Fitting a minibinder to the helical face of a Nocardioides Hpt domain

This site asks a binder to cover hydrophobic side chains while accommodating the charges around them. On the target, an Hpt domain-containing protein from Nocardioides, leucines, an isoleucine and a methionine share a helical face with acidic and basic residues. Every structure and verdict on binding here is computed, and none has been checked by experiment.

Target sequence: MEAVDRAVLERLADELGDHEAVVEIVRGYLDLLPSRLDELDIDPATETGDEATRPRRLAAHTLKSGAMLLGASALAGAAEQVEHGGGSVEAVRVEARSAARDWRRWLANALARNPRHQ

Starting binder sequence: NRRAIRIARKFLRDILPNNPDLSPKVRALIRAALVMLDRFADPPDVVSSVIAFLRSMGENDPAMERIVRRLERRLA

Predicted structure:
Amino acid sequence: MEAVDRAVLERLADELGDHEAVVEIVRGYLDLLPSRLDELDIDPATETGDEATRPRRLAAHTLKSGAMLLGASALAGAAEQVEHGGGSVEAVRVEARSAARDWRRWLANALARNPRHQ
Amino acid sequence: NRRAIRIARKFLRDILPNNPDLSPKVRALIRAALVMLDRFADPPDVVSSVIAFLRSMGENDPAMERIVRRLERRLA
Repeated sequence: MEAVDRAVLERLADELGDHEAVVEIVRGYLDLLPSRLDELDIDPATETGDEATRPRRLAAHTLKSGAMLLGASALAGAAEQVEHGGGSVEAVRVEARSAARDWRRWLANALARNPRHQ
Repeated sequence: NRRAIRIARKFLRDILPNNPDLSPKVRALIRAALVMLDRFADPPDVVSSVIAFLRSMGENDPAMERIVRRLERRLA
């Protein structure tokens, strides 16, 4: 079972007319992923009100947006629940790990197919 | 908000030909943002998603930070 729909990535490459642009976007999203996940762990007990949850909601929104674009619908769904005050951060971490494995596998196959990168 | 989508799409579409010296990374991110605006027009707040995407992916890139600030200003 794949956490990343490779057809979504290939469709994006077709829409951009540039497979390497998608490789760069996927690599960039993976680079940011640990920081975005850490932002979900902001302890609400140290703050109250809407401002207390805004950093978590923004981080979840950011994760959802990239995950939707890059074919990780389960990650996007988990992030959406956290963005709206439900779900769990652990569920997001689980889906993020699964998606990251699939994105890294896709990157490895893309580089093997087109070794112009070094 | 269909008006915000139209403003964002026009702004981002105009960036590409008017800024030929943008890095390949920034250009790729702008093109991806345009795909988001077209593909996900039905989800609420797609413009907010595009801004979050560009801000995060272009973090610490002065050209992208300027572009995002200009887009936010136009949407205010």

The 76-residue binder engages mainly through its second and third helices. Its Val35, Met36 and Phe40 lie across the target's Leu12, Met68 and Leu69, while its Phe53 and Met57 meet at the target's Ile25. Binder Ser56 and Glu59 make polar contacts with target Arg36. Each step mutates the baseline, the best design so far, and is judged against it.

Step 1 combines Lys25Val, Met36Leu and Met57Tyr, and the modelled interface deteriorates sharply. Binder position 25 has no lasting contact either way. Leu36 keeps target Leu69 but gives up Ser65, while Tyr57 retains the methionine's packing and adds hydrogen bonds to the backbone of target Ile25 and Tyr29. Binder Ser56 loses its bond to Arg36. The bulky ring may displace its neighbor, though no single mutation can be blamed.

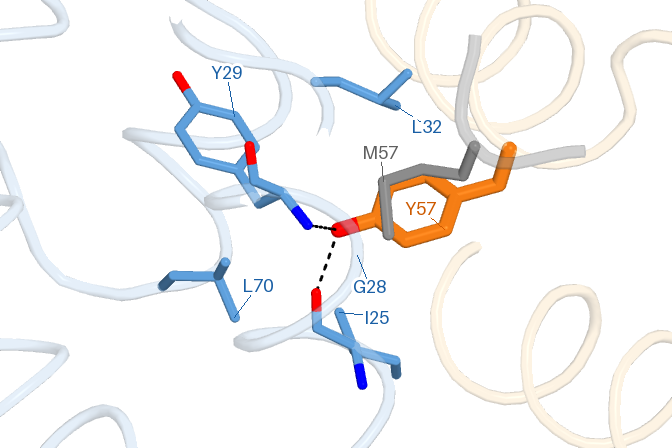
Met57Tyr near target Ile25, Gly28, Tyr29, Leu32 and Leu70, with the old side chain in gray, the new one in orange and target residues in blue. In every panel, a dashed line is a polar contact in that particular model; the text follows the consensus of the predictions, so the two can differ.

With Pro24Arg and Ala28Ser in step 2, the modelled interface improves, and both enter the baseline. In the binder's second helix, a proline with no steady target contact becomes an arginine that forms a salt bridge with target Glu24. Ser28 only grazes target Ala21, against which the alanine packed. Bringing positive charge to an acidic edge is the likelier source of the gain, but the mutations are not tested apart.

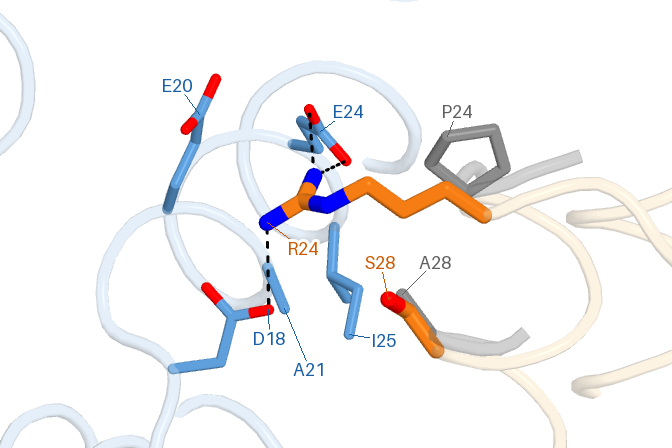
Pro24Arg and Ala28Ser beside target Asp18, Glu20, Ala21, Glu24 and Ile25.

Step 3 introduces Arg31Val, Phe53Gln and Met57Ile, and the modelled interface deteriorates so far that no reliable placement of the binder emerges. In the baseline, these side chains cover target Leu16, Ile25, Gly28, Tyr29 and Leu69. Trading an aromatic ring for an amide and long side chains for branched ones plausibly strips that cover, but there are no new contacts to confirm it.

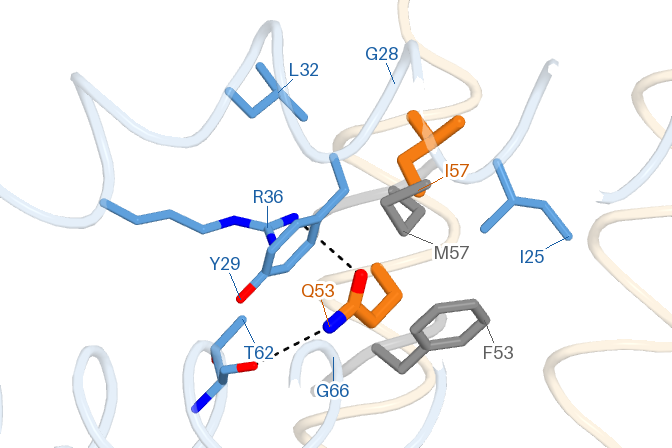
Met57Ile and Phe53Gln with target Ile25, Gly28, Tyr29, Leu32, Arg36, Thr62 and Gly66.

Ala32Pro, Arg39Leu and Ser56Leu make up step 4. The modelled interface deteriorates severely, again leaving the binder's position uncertain. Leucines cannot reproduce the salt bridge from binder Arg39 to target Glu15 or the hydrogen bond from Ser56 to Arg36. Proline in the middle of the second helix may also distort it.

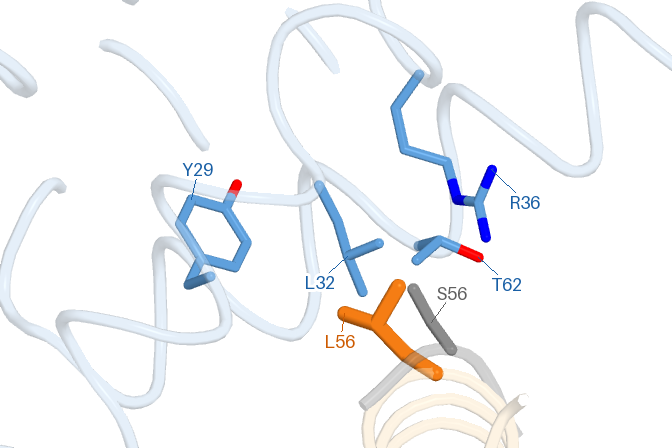
Ser56Leu with target Tyr29, Leu32, Arg36 and Thr62.

In step 5, Arg24Gln, Phe40Leu and Ser56Ala cause a large deterioration in the modelled interface. Gln24 loses the salt bridge to target Glu24, Leu40 reaches Met68 but no longer Leu69, and Ala56 cannot hydrogen-bond to Arg36. Binder Ser48 and Phe53 shed contacts too. Modest packing gains by binder Ser28 and Met57 apparently cannot offset such widespread losses.

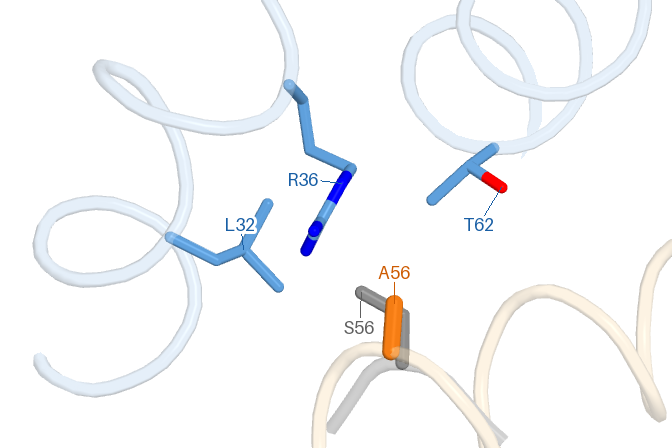
Ser56Ala with target Leu32, Arg36 and Thr62.

Step 6 pairs Ala32Leu with Ser56Glu, and the modelled interface deteriorates steeply. Yet Leu32 packs against target Leu12, Leu16, Ile25 and Leu69, where alanine had little contact. Glu56 forms a salt bridge with target Arg36, while binder Glu59 loses its own. The carboxylates may compete, or the leucine may crowd the helices. More contact does not guarantee a better fit.

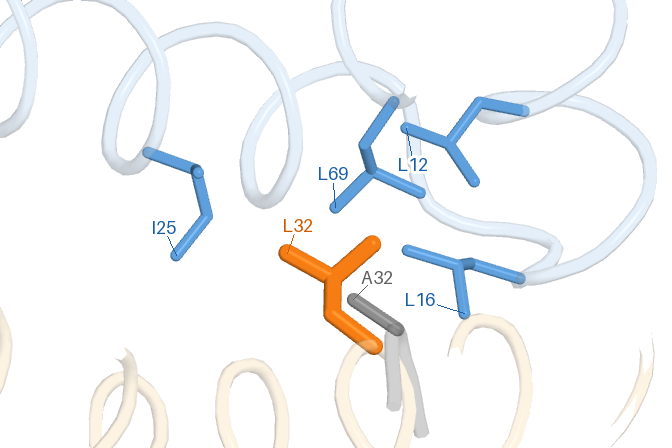
Ala32Leu among target Leu12, Leu16, Ile25 and Leu69.

Arg24Trp and Arg31Leu follow in step 7, where the modelled interface deteriorates. Trp24 hydrogen-bonds to target Asp18 and lies against Glu20, Ala21 and Glu24, but the salt bridge is gone. Leu31 still covers target Leu16, while binder Ser49 loses its bond to Ser65. Removing positive charge beside an acidic patch is a reasonable explanation.

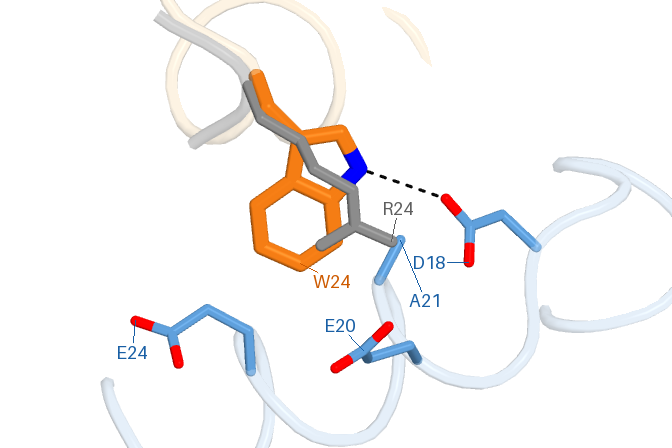
Arg24Trp beside target Asp18, Glu20, Ala21 and Glu24.

Step 8 makes only Ser56Asp, and the modelled interface deteriorates greatly. The serine's hydrogen bond to target Arg36 becomes a salt bridge, with added packing against Leu32 and Thr62. These contacts look favorable and do not explain the result. Possibly a partly buried carboxylate is costly while binder Glu59 already pairs with the same arginine.

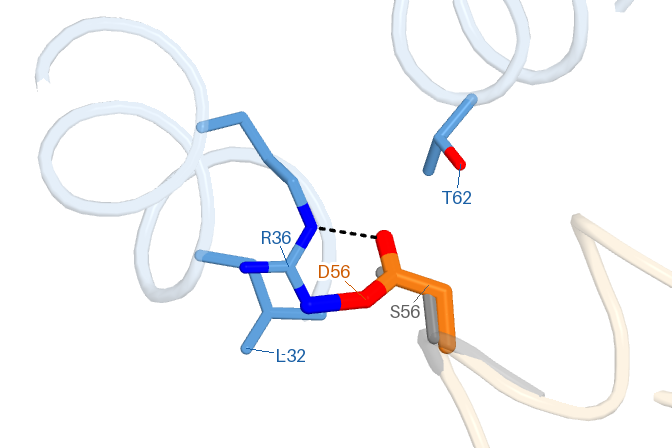
Ser56Asp with target Leu32, Arg36 and Thr62.

Under Ser49Leu, Met57Gln and Glu59Gln in step 9, the modelled interface deteriorates heavily. The binder settles in a different orientation. Leu49 touches target Thr62, where the serine bonded to Ser65. Gln57 leaves target Ile25 and Tyr29 for Arg27 and Asp31, and Gln59 finds no steady partner. Losing the hydrophobic methionine may release the third helix.

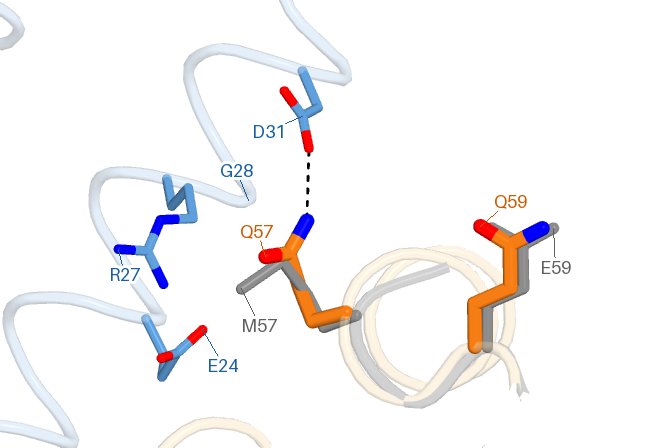
Met57Gln and Glu59Gln with target Glu24, Arg27, Gly28 and Asp31, the old binder overlaid on the new pose.

Step 10 takes Ser49Leu alone. The modelled interface improves, and the leucine joins the baseline. In place of a hydrogen bond to target Ser65, this third-helix residue now packs against His61, Lys64, Ser65 and Met68. Their rings and carbon chains seem to offer a surface better served by hydrophobic cover than by a hydroxyl. The deterioration in step 9 therefore probably involves the other mutations.

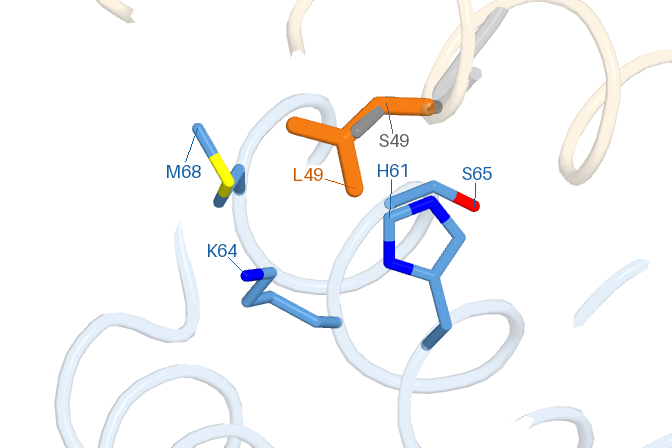
Ser49Leu against target His61, Lys64, Ser65 and Met68.

Step 11 brings Arg31Lys, Pro43Arg and Glu59Gln, with which the modelled interface improves, so all are carried forward. Lys31 gives up the arginine's backbone hydrogen bond and most of its packing at target Leu16. In the loop between the binding helices, Arg43 reaches target Met68 and forms a salt bridge with Glu80, where proline had no lasting contact. Gln59 holds target Arg36 by a hydrogen bond instead of a salt bridge. The new loop contacts may outweigh the like charges now close together, binder Arg43 with target Lys64 and binder Asp45 with target Glu80, but credit belongs to the set.

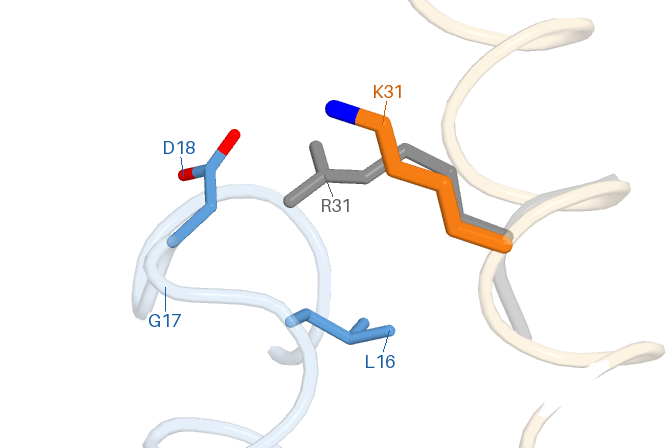
Arg31Lys near target Leu16, Gly17 and Asp18.

When step 12 applies Leu49Phe, the modelled interface deteriorates. The ring covers the same target residues as leucine, but the backbone hydrogen bond to His61 disappears. Binder Asp45 also loses its proximity to target Glu80. Together these changes suggest that the larger side chain nudges this part of the binder away.

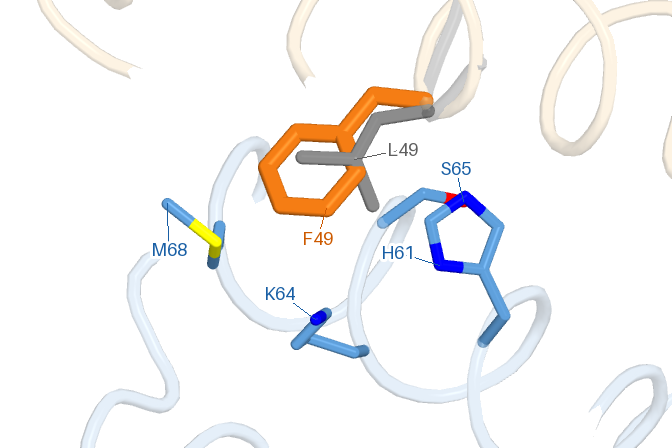
Leu49Phe against target His61, Lys64, Ser65 and Met68.

Step 13, Arg39Asn, leaves the modelled interface essentially unchanged, and the baseline keeps arginine. Asn39 exchanges the salt bridge with target Glu15 for a hydrogen bond and removes a positive charge near target Arg11. Weaker attraction and relieved repulsion may roughly cancel.

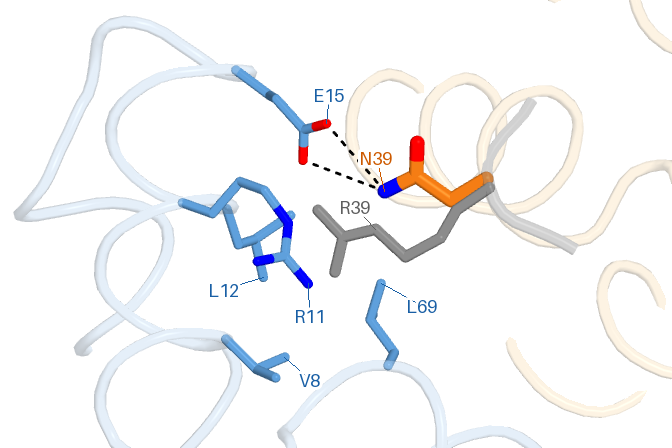
Arg39Asn with target Val8, Arg11, Leu12, Glu15 and Leu69.

The modelled interface holds about level with Phe40Leu in step 14, which is not adopted. Leucine keeps target Met68 but loses Leu69, and binder Leu49 slips off Met68. A smaller hydrophobic residue appears sufficient here, hinting that this mutation was not the main trouble in step 5, although the baseline has since changed.

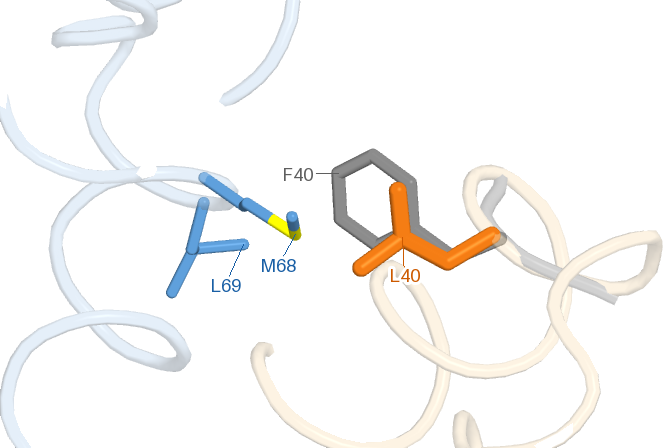
Phe40Leu beside target Met68 and Leu69.

Step 15 combines Arg24Lys, Leu49Ile and Ser56Asp, with little net change in the modelled interface, so the baseline stands. Lys24 pairs with target Asp18 and Glu20, where arginine pairs with Asp18 and Glu24. Ile49 loses packing on target His61 but preserves the backbone hydrogen bond. Asp56 forms a salt bridge with target Arg36 as binder Gln59 lets go. Charge at 24 and aliphatic bulk at 49 are conserved, which may explain the tolerance.

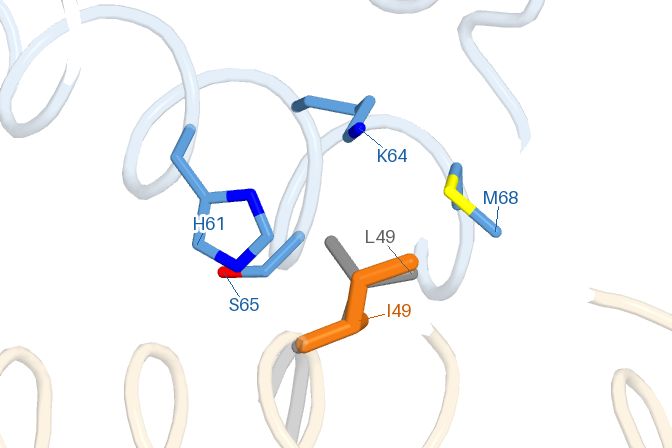
Leu49Ile against target His61, Lys64, Ser65 and Met68.

Leu49Phe returns with Gln59Glu in step 16, and the modelled interface deteriorates. Phe49 again lacks the backbone hydrogen bond to target His61. Glu59 only brushes target Arg36, losing the glutamine's bond without recovering a salt bridge. Since phenylalanine alone produces a deterioration, the glutamate need not be responsible.

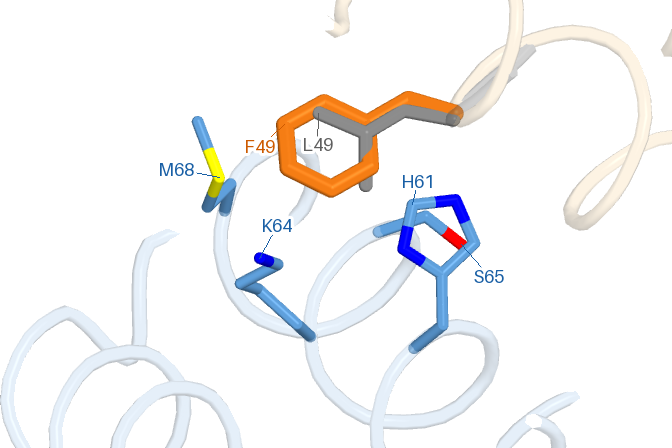
Leu49Phe with target His61, Lys64, Ser65 and Met68.

Step 17 applies Phe40Trp, Asp45Met and Met57Arg, and the modelled interface deteriorates drastically. The binder docks differently. Trp40 leaves target Met68 and Leu69 for the area around Ile25, Tyr29 and Thr62. Met45 trades the aspartate's salt bridge with target Lys64 for packing on Leu58, and Arg57 abandons the methionine's hydrophobic seat for target Glu24 and Asp31. As in step 9, a polar residue at binder position 57 accompanies a changed pose, without being isolated as the cause.

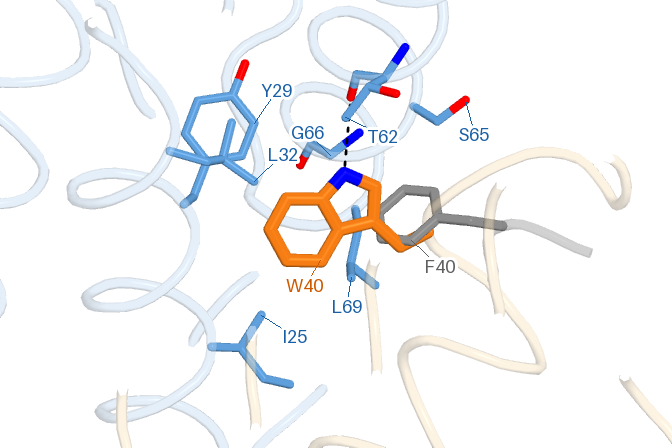
Phe40Trp with target Ile25, Tyr29, Leu32, Thr62, Ser65, Gly66 and Leu69, the old binder overlaid on the new pose.

Step 18 repeats Ser56Asp alone. This time the modelled interface is about the same, and serine stays. Asp56 forms a salt bridge with target Arg36 and touches Thr62, while binder Gln59 loses Arg36 and Phe40 loses Leu69. The contrast with step 8 fits the idea that acids at binder positions 56 and 59 compete, though the baselines also differ at 31, 43 and 49.

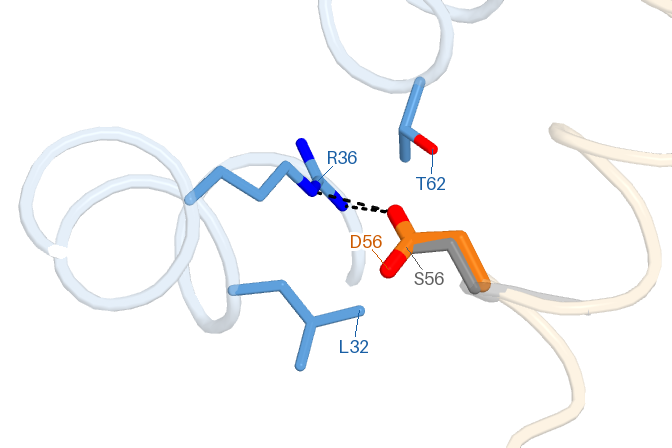
Ser56Asp beside target Leu32, Arg36 and Thr62.

The best design is the baseline from step 11, carrying Pro24Arg, Ala28Ser, Arg31Lys, Pro43Arg, Ser49Leu and Glu59Gln. Its modelled interface is confidently predicted and much improved over the start.

Final binder sequence: NRRAIRIARKFLRDILPNNPDLSRKVRSLIKAALVMLDRFADRPDVVSLVIAFLRSMGQNDPAMERIVRRLERRLA

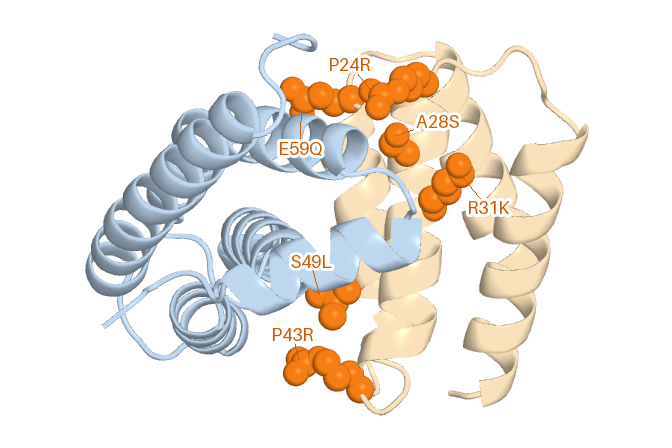
The final complex, with the target in pale blue, the binder in pale orange and side chains that differ from the start as orange spheres.

The predictions favor a hydrophobic center, with binder Val35 on target Leu12, Met36 on Leu69, and Phe53 and Met57 around Ile25. Every design that replaces Met57 fares far worse, though always with other mutations present. Binder position 40 accepts phenylalanine or leucine against target Met68. The clearest isolated gain is leucine at binder position 49, covering target His61 to Met68 while allowing a backbone hydrogen bond. Isoleucine appears tolerable there, whereas phenylalanine is disfavored.

At the rim, the predictions favor arginine or lysine at binder position 24, facing the acids around target Asp18 and Glu24. The best design also pairs binder Arg43 with target Glu80 and Asp45 with Lys64, and has Ser48 bonded to His61. Arginine or asparagine at binder position 39 serves target Glu15, and neutral polar Ser56 and Gln59 suffice for target Arg36. They point away from acids at both 56 and 59 and, less certainly, from polar residues at 53 or 57 and proline or leucine in place of binder Ala32.